Biochemist: The target is a Pseudomonas protein annotated as containing a transcription factor zinc-finger domain, and the binder is a nanobody.

Target, possibly just one domain of the protein: MLMTLDCPRCQQGHIRPMRIISTQELIWVCEECEASWVSQNAISKNSFEDYGTVMESKGLKPLWSELEPQ

Starting nanobody: QVQLQESGGGLVQAGESLRLSCAASGGTFSSYKMGWFRQAPGKEREFVASITPFGSTNYAMDFVKGRFTISRDNSKNTLYLQMNSLKPEDTAVYYCAAQVRIRSARSPESYDYWGQGTQVTVSS

The two are predicted to dock like this:
Amino acid sequence: MLMTLDCPRCQQGHIRPMRIISTQELIWVCEECEASWVSQNAISKNSFEDYGTVMESKGLKPLWSELEPQ
Amino acid sequence: QVQLQESGGGLVQAGESLRLSCAASGGTFSSYKMGWFRQAPGKEREFVASITPFGSTNYAMDFVKGRFTISRDNSKNTLYLQMNSLKPEDTAVYYCAAQVRIRSARSPESYDYWGQGTQVTVSS
Repeated sequence: MLMTLDCPRCQQGHIRPMRIISTQELIWVCEECEASWVSQNAISKNSFEDYGTVMESKGLKPLWSELEPQ
Repeated sequence: QVQLQESGGGLVQAGESLRLSCAASGGTFSSYKMGWFRQAPGKEREFVASITPFGSTNYAMDFVKGRFTISRDNSKNTLYLQMNSLKPEDTAVYYCAAQVRIRSARSPESYDYWGQGTQVTVSS
């Protein structure tokens, strides 16, 4: 079954597991509101990081082209 | 650096269908989230639909109600909007837009590149 997790933060987008191409790390990202999590179990309304901030901390731009869906 | 050009608009009767196209040149079309917006005279530009580079879609539920389908053909650098069962309230200029960074699909401010628009007029 494909993952169709609704984002608990914005309630508008879907959350997908993504691989960051340049680092090969996994990240769970809302395709709509930029919220991200380190794992599926961490997904919650009150505990998220901004995707832009996470990528910046890794020296990366928060581009669509940097992600590969799993 | 990215140019977007809409086409396929026109005058149609209520209940009919239209397919809009948006041709992209410059840049890397396959890497963008693409969106359709519309603007009726005297109103704010409003979100219609979006599609991510990975094929995930998002629709404005209030007025599209399953009548509109967004799609993309990366081999042709072209975005589409299939509009069925058209109503007079769908009359507007339709704009395509492209987003490079991951941001909200629904806010016009989150899109980096815009087309010039194509007029759709639906008569009763």

What is the site like?

Structural biologist: It combines the target's acidic E31, E32 and E34 with hydrophobic M18, V29, Y51, W64 and L67. Numbering is sequential along each chain, not an antibody scheme. All structures and outcomes here are computed, so real binding may differ.

Biochemist: The first trial is R101->L in CDR3. Is predicted binding worse or better?

Structural biologist: Neither; unchanged. Arginine only grazes the target's K61 to W64 stretch. Leucine rests against target P62 and L63, but binder S104 loses its hydrogen bonds to target E32, perhaps offsetting that. Arginine stays.

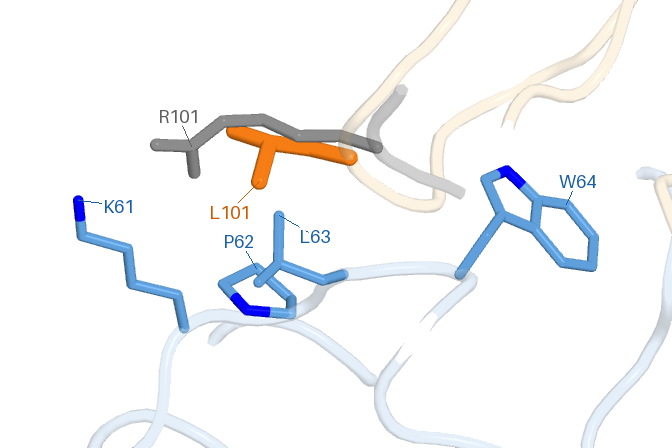
R101->L beside target K61, P62, L63 and W64, with the old side chain gray, the new one orange and the target blue. In every panel, a dashed line is a polar contact in that particular model; the description keeps to bonds found in a majority of the models.

Biochemist: Does S104->P, also in CDR3, make a stronger or weaker binder in the model?

Structural biologist: Neither; it is predicted to bind equivalently. Proline, with no amide hydrogen or hydroxyl, gives up serine's hydrogen bonds to target E32 and leans on target E34. Those bonds look dispensable, though serine stays.

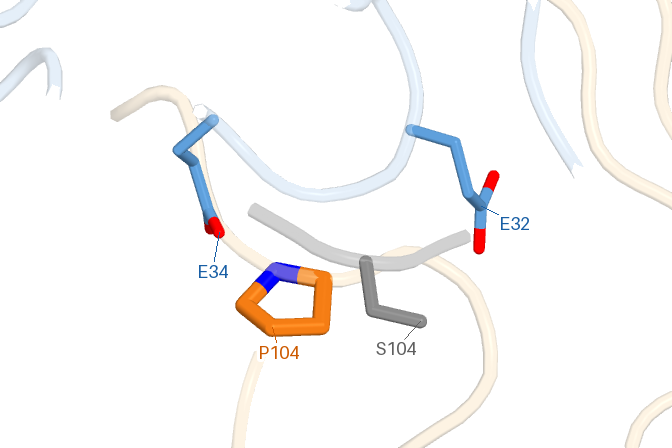
S104->P with target E32 and E34.

Biochemist: Would R103->H, next door, be a predicted step backward?

Structural biologist: No, more like standing still. Both side chains lie against target E34, and histidine adds a hydrogen bond to it without evident benefit. The swap is dropped.

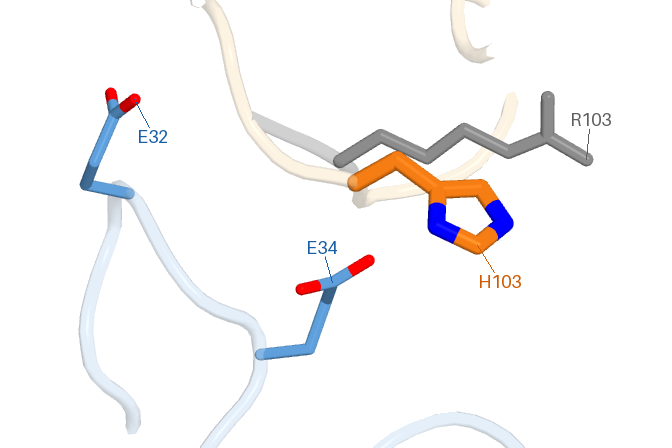
R103->H with target E32 and E34.

Biochemist: Is I102->L in CDR3 harmful or helpful to the modelled complex?

Structural biologist: Very helpful. Leucine keeps the backbone hydrogen bond to target P62 and the contacts with Y51 and W64, while trading the target's L67 for V29, E31 and E34. Branching farther from the backbone probably suits this pocket. L102 enters the working design.

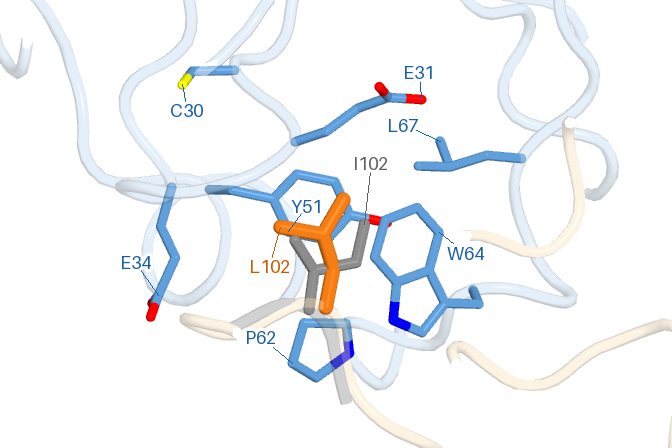
I102->L among target C30, E31, E34, Y51, P62, W64 and L67.

Biochemist: From there, would L102->V be a gain or a loss for predicted binding?

Structural biologist: A loss. Valine still meets target Y51 and W64 but no longer V29, E31 or E34, apparently being too short to fill the space. Leucine stays.

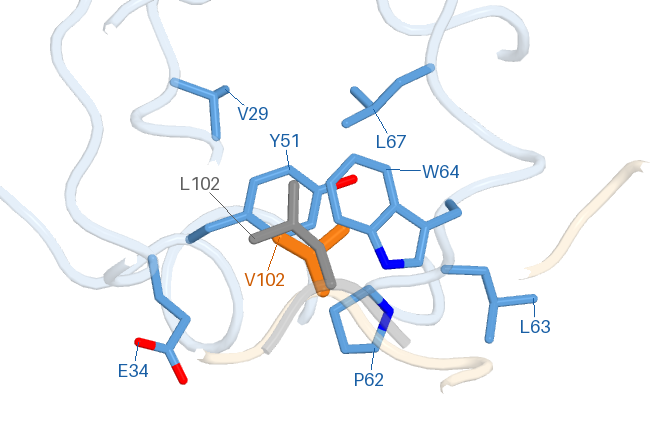
L102->V among target V29, E34, Y51, P62, L63, W64 and L67.

Biochemist: Is computed binding worse or better with T52->L in CDR2?

Structural biologist: Much worse. Leucine touches target E31 and W64 as threonine does, but binder S56 loses its hydrogen bond to E31, and binder K33 and S104 lose their salt bridge and backbone bond, respectively, to target E32. The extra bulk may disturb this polar network, so threonine remains.

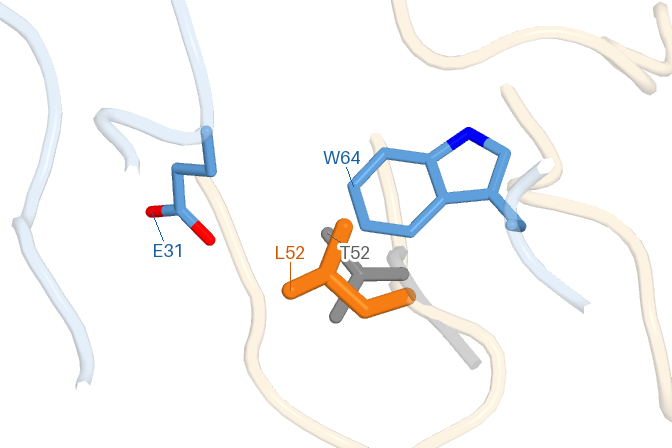
T52->L with target E31 and W64.

Biochemist: Which better describes F54->Q in CDR2: a stronger predicted binder than the working design, or a weaker one?

Structural biologist: A weaker one. The ring covers target M18, W64, L67 and P69, whereas glutamine reaches only M18 and P69. A polar amide seems a poor cover for this greasy patch, and F54 stays.

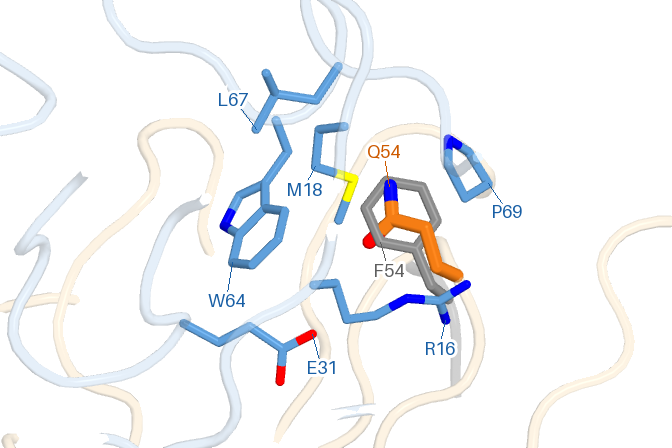
F54->Q near target R16, M18, E31, W64, L67 and P69.

Biochemist: Would L102->R set the binder back in the prediction?

Structural biologist: Yes, binding is expected to worsen sharply. Arginine keeps most of leucine's contacts and hydrogen-bonds to the target backbone at C30, C33, E34 and A35. But the bonds around target E32 rearrange, with binder R106 gaining a salt bridge as binder K33 loses its own. Burying a charge probably costs more than the new bonds repay. Leucine is kept.

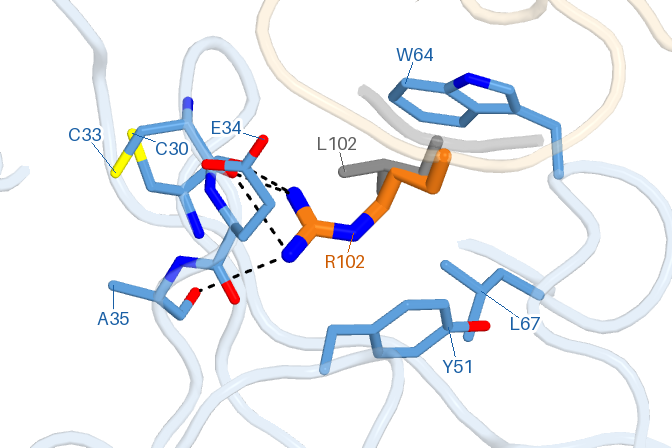
L102->R among target C30, C33, E34, A35, Y51, W64 and L67.

Biochemist: Is F54->G expected to harm or help the complex?

Structural biologist: Harm it. Glycine leaves the hydrophobic patch bare and just brushes target R16. Like glutamine, it suggests that the ring's coverage matters, and it is discarded.

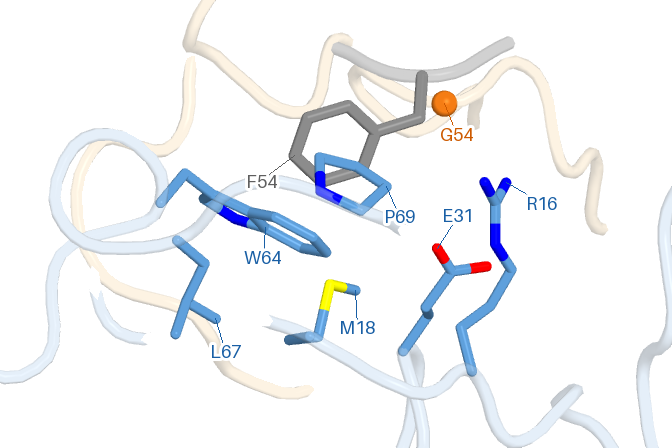
F54->G near target R16, M18, E31, W64, L67 and P69.

Biochemist: Would T52->R be a predicted gain or loss?

Structural biologist: A large loss. Arginine retains the contacts with target E31 and W64, and both it and binder R106 form salt bridges to target E32, while binder K33 loses its bridge. Despite the complementary charge, a big side chain again seems disruptive. Threonine stays.

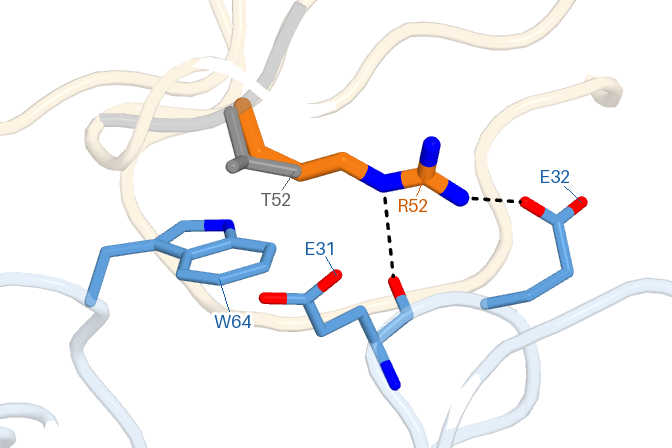
T52->R with target E31, E32 and W64.

Biochemist: Is modelled binding worse or better with K33->I in CDR1?

Structural biologist: Far worse. Lysine hydrogen-bonds to the target's E31 backbone, pairs with E32 and lies against W64. Isoleucine cannot supply those polar interactions, a likely cause, but the model finds no reliable placement for this variant, so its contacts are unknown. Lysine stays.

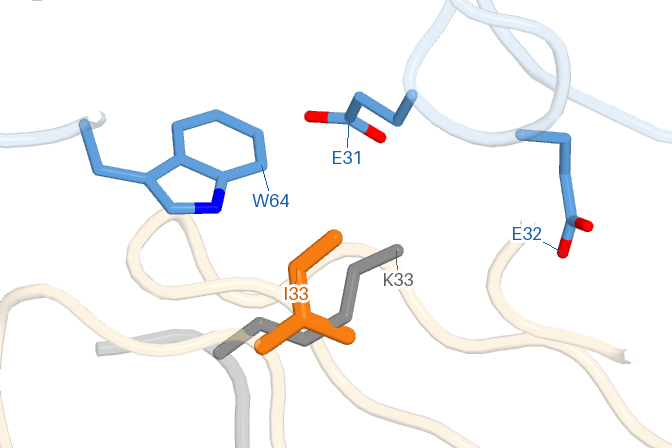
K33->I with target E31, E32 and W64.

Biochemist: Does A105->S in CDR3 give a stronger or weaker predicted binder?

Structural biologist: A stronger one. Serine keeps alanine's backbone hydrogen bond to target E32 and adds another through its hydroxyl, a natural partner for a carboxylate. Binder T52 also gains a hydrogen bond to target E31, and both additions may contribute. S105 joins the working design.

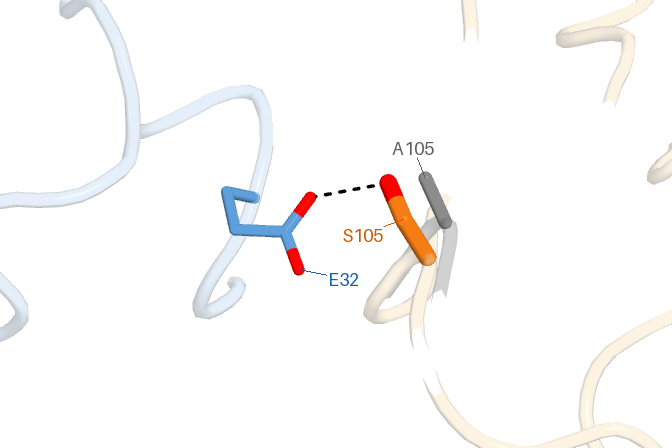
A105->S with target E32.

Biochemist: With S105 in place, would T52->R be a step backward in the model?

Structural biologist: Yes, a long one. Arginine replaces threonine's hydrogen bond to target E31 with one to that residue's backbone, and pairs with target E32, which binder N58 now bonds too. Binder K33 loses its hold on the E31 backbone. Each larger residue tried at 52 unsettles K33, which suggests crowding. T52 remains.

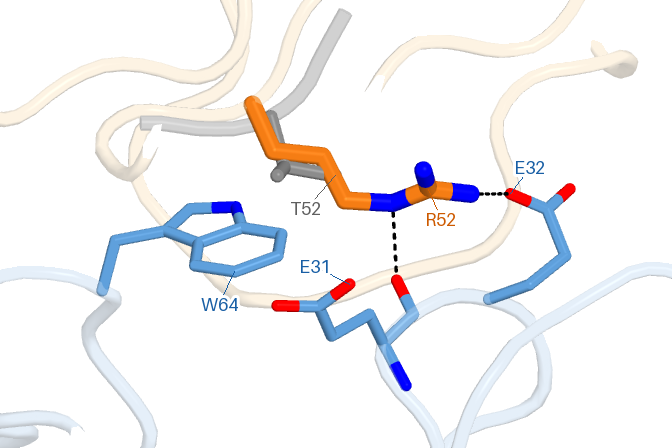
T52->R with target E31, E32 and W64.

Biochemist: Is S104->I harmful or helpful to the predicted complex?

Structural biologist: Neither; roughly neutral. In the working design, serine bonds to target E32 only backbone to backbone, and isoleucine does the same. Binder N58 gains a hydrogen bond to E32 to little effect. As with proline, the side chain seems unimportant, and serine stays.

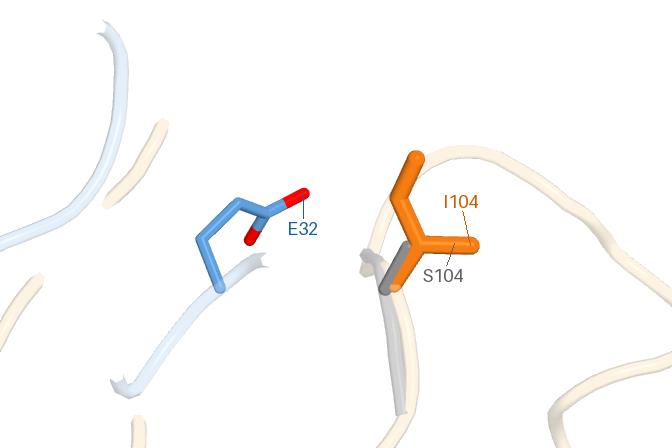
S104->I with target E32.

Biochemist: Would V100->E in CDR3 be a gain or a loss for computed binding?

Structural biologist: Neither one. The backbone hydrogen bond to target W64 survives, glutamate adds contact with target L63, and binder N58 again bonds to target E32. This position appears to work through its main chain. Valine stays.

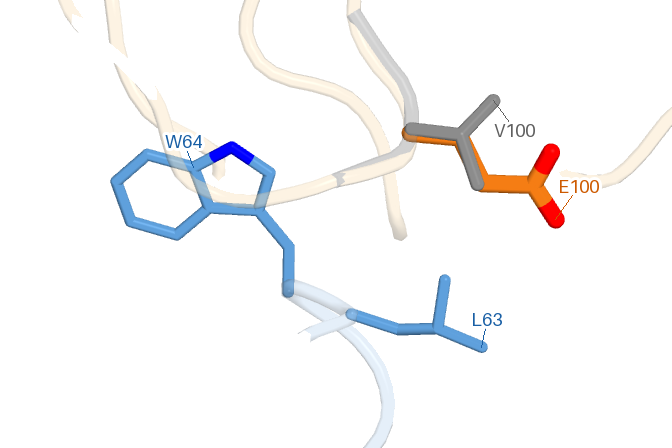
V100->E with target L63 and W64.

Biochemist: Is expected binding worse or better with R106->F in CDR3?

Structural biologist: Better. Arginine's hydrogen bond to target Q12 gives way to a ring lying against target Q12 and E32, and a flat face plausibly fits well over those side chains. Binder N58 bonds to E32 too, but that also happens in neutral trials. F106 goes into the working design.

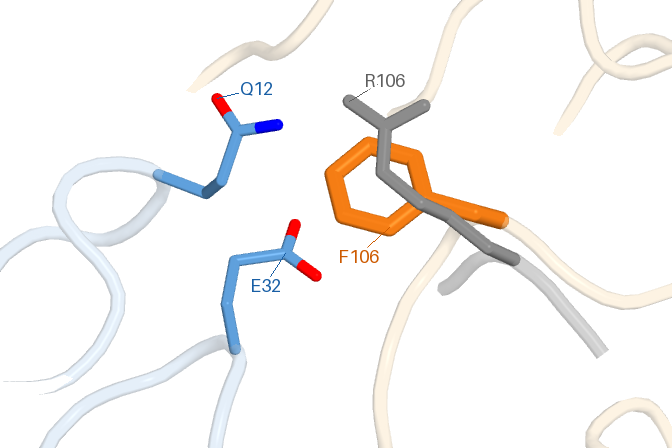
R106->F with target Q12 and E32.

Biochemist: Is the F106->I variant predicted to bind more strongly or more weakly?

Structural biologist: More weakly. Isoleucine leaves target Q12 and scarcely reaches E32, and binder N58 loses its hydrogen bond to the Q12 backbone. Hydrophobicity alone seems insufficient without the ring's reach and shape. Phenylalanine stays.

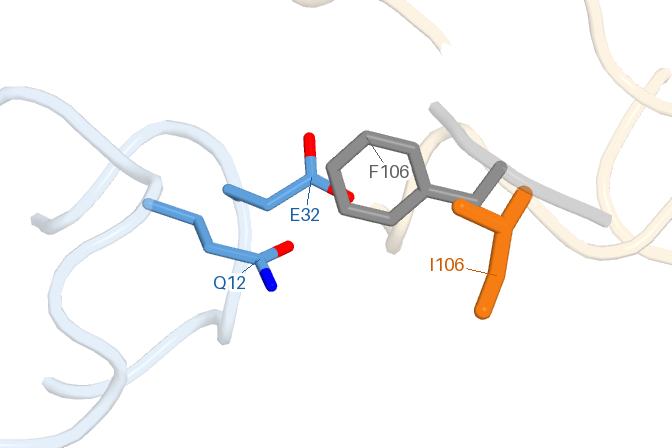
F106->I with target Q12 and E32.

Biochemist: Would Q99->Y in CDR3 be a predicted step backward?

Structural biologist: Yes, a big one. Glutamine hydrogen-bonds to target W64, which tyrosine only skims. Binder V100 and R101 gain contacts with target L63 and W64, but binder T52 loses target E31, and binder S31 loses target S65. The bulky ring probably shifts how the loops sit. Glutamine stays.

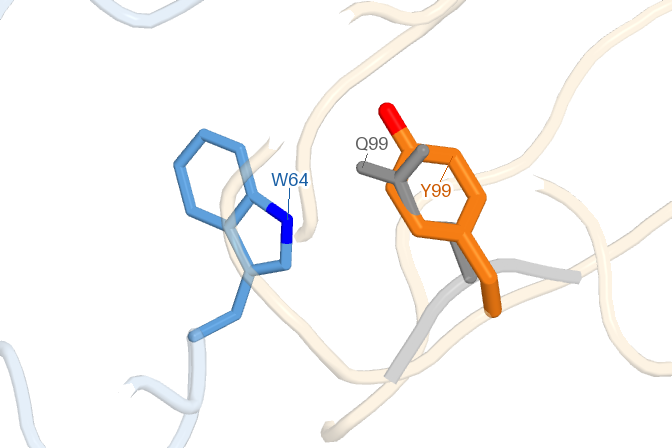
Q99->Y with target W64.

Biochemist: Which design comes out best overall?

Structural biologist: The one carrying I102->L, A105->S and R106->F. It is predicted to bind far better than the start, with a confidently modelled interface.

Its sequence: QVQLQESGGGLVQAGESLRLSCAASGGTFSSYKMGWFRQAPGKEREFVASITPFGSTNYAMDFVKGRFTISRDNSKNTLYLQMNSLKPEDTAVYYCAAQVRLRSSFSPESYDYWGQGTQVTVSS

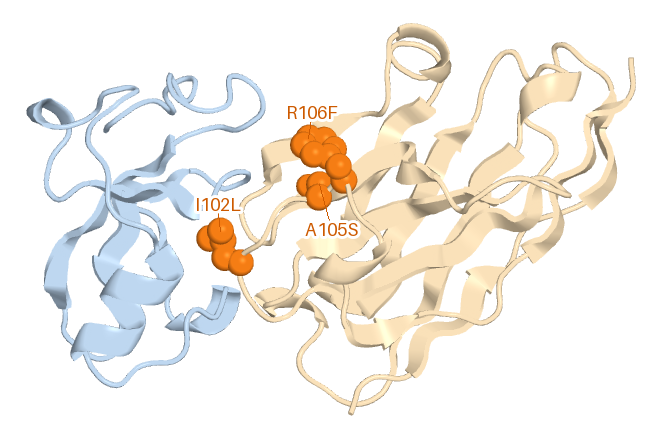
The whole final complex, with the target pale blue, the binder pale orange and side chains differing from the start as orange spheres.

Biochemist: So what does this target want from a binder?

Structural biologist: The predictions favor a binder that surrounds target W64 and makes well-placed polar contacts with target E31 and E32. For packing, they favor leucine at binder 102 against target V29, Y51 and W64, phenylalanine at 54 over the hydrophobic patch, and phenylalanine at 106 across target Q12 and E32. On the polar side, they favor the binder's lysine at 33, compact threonine at 52, serine at 105 and glutamine at 99. Binder positions 100, 101, 103 and 104 tolerate the swaps tried.

They argue against bulk at 52 or 99, a shorter or charged residue at 102, and removing the lysine at 33 or either ring. Above all, an acidic site is no reason to add arginine: at 52 and 102 it makes new bonds yet sharply weakens predicted binding.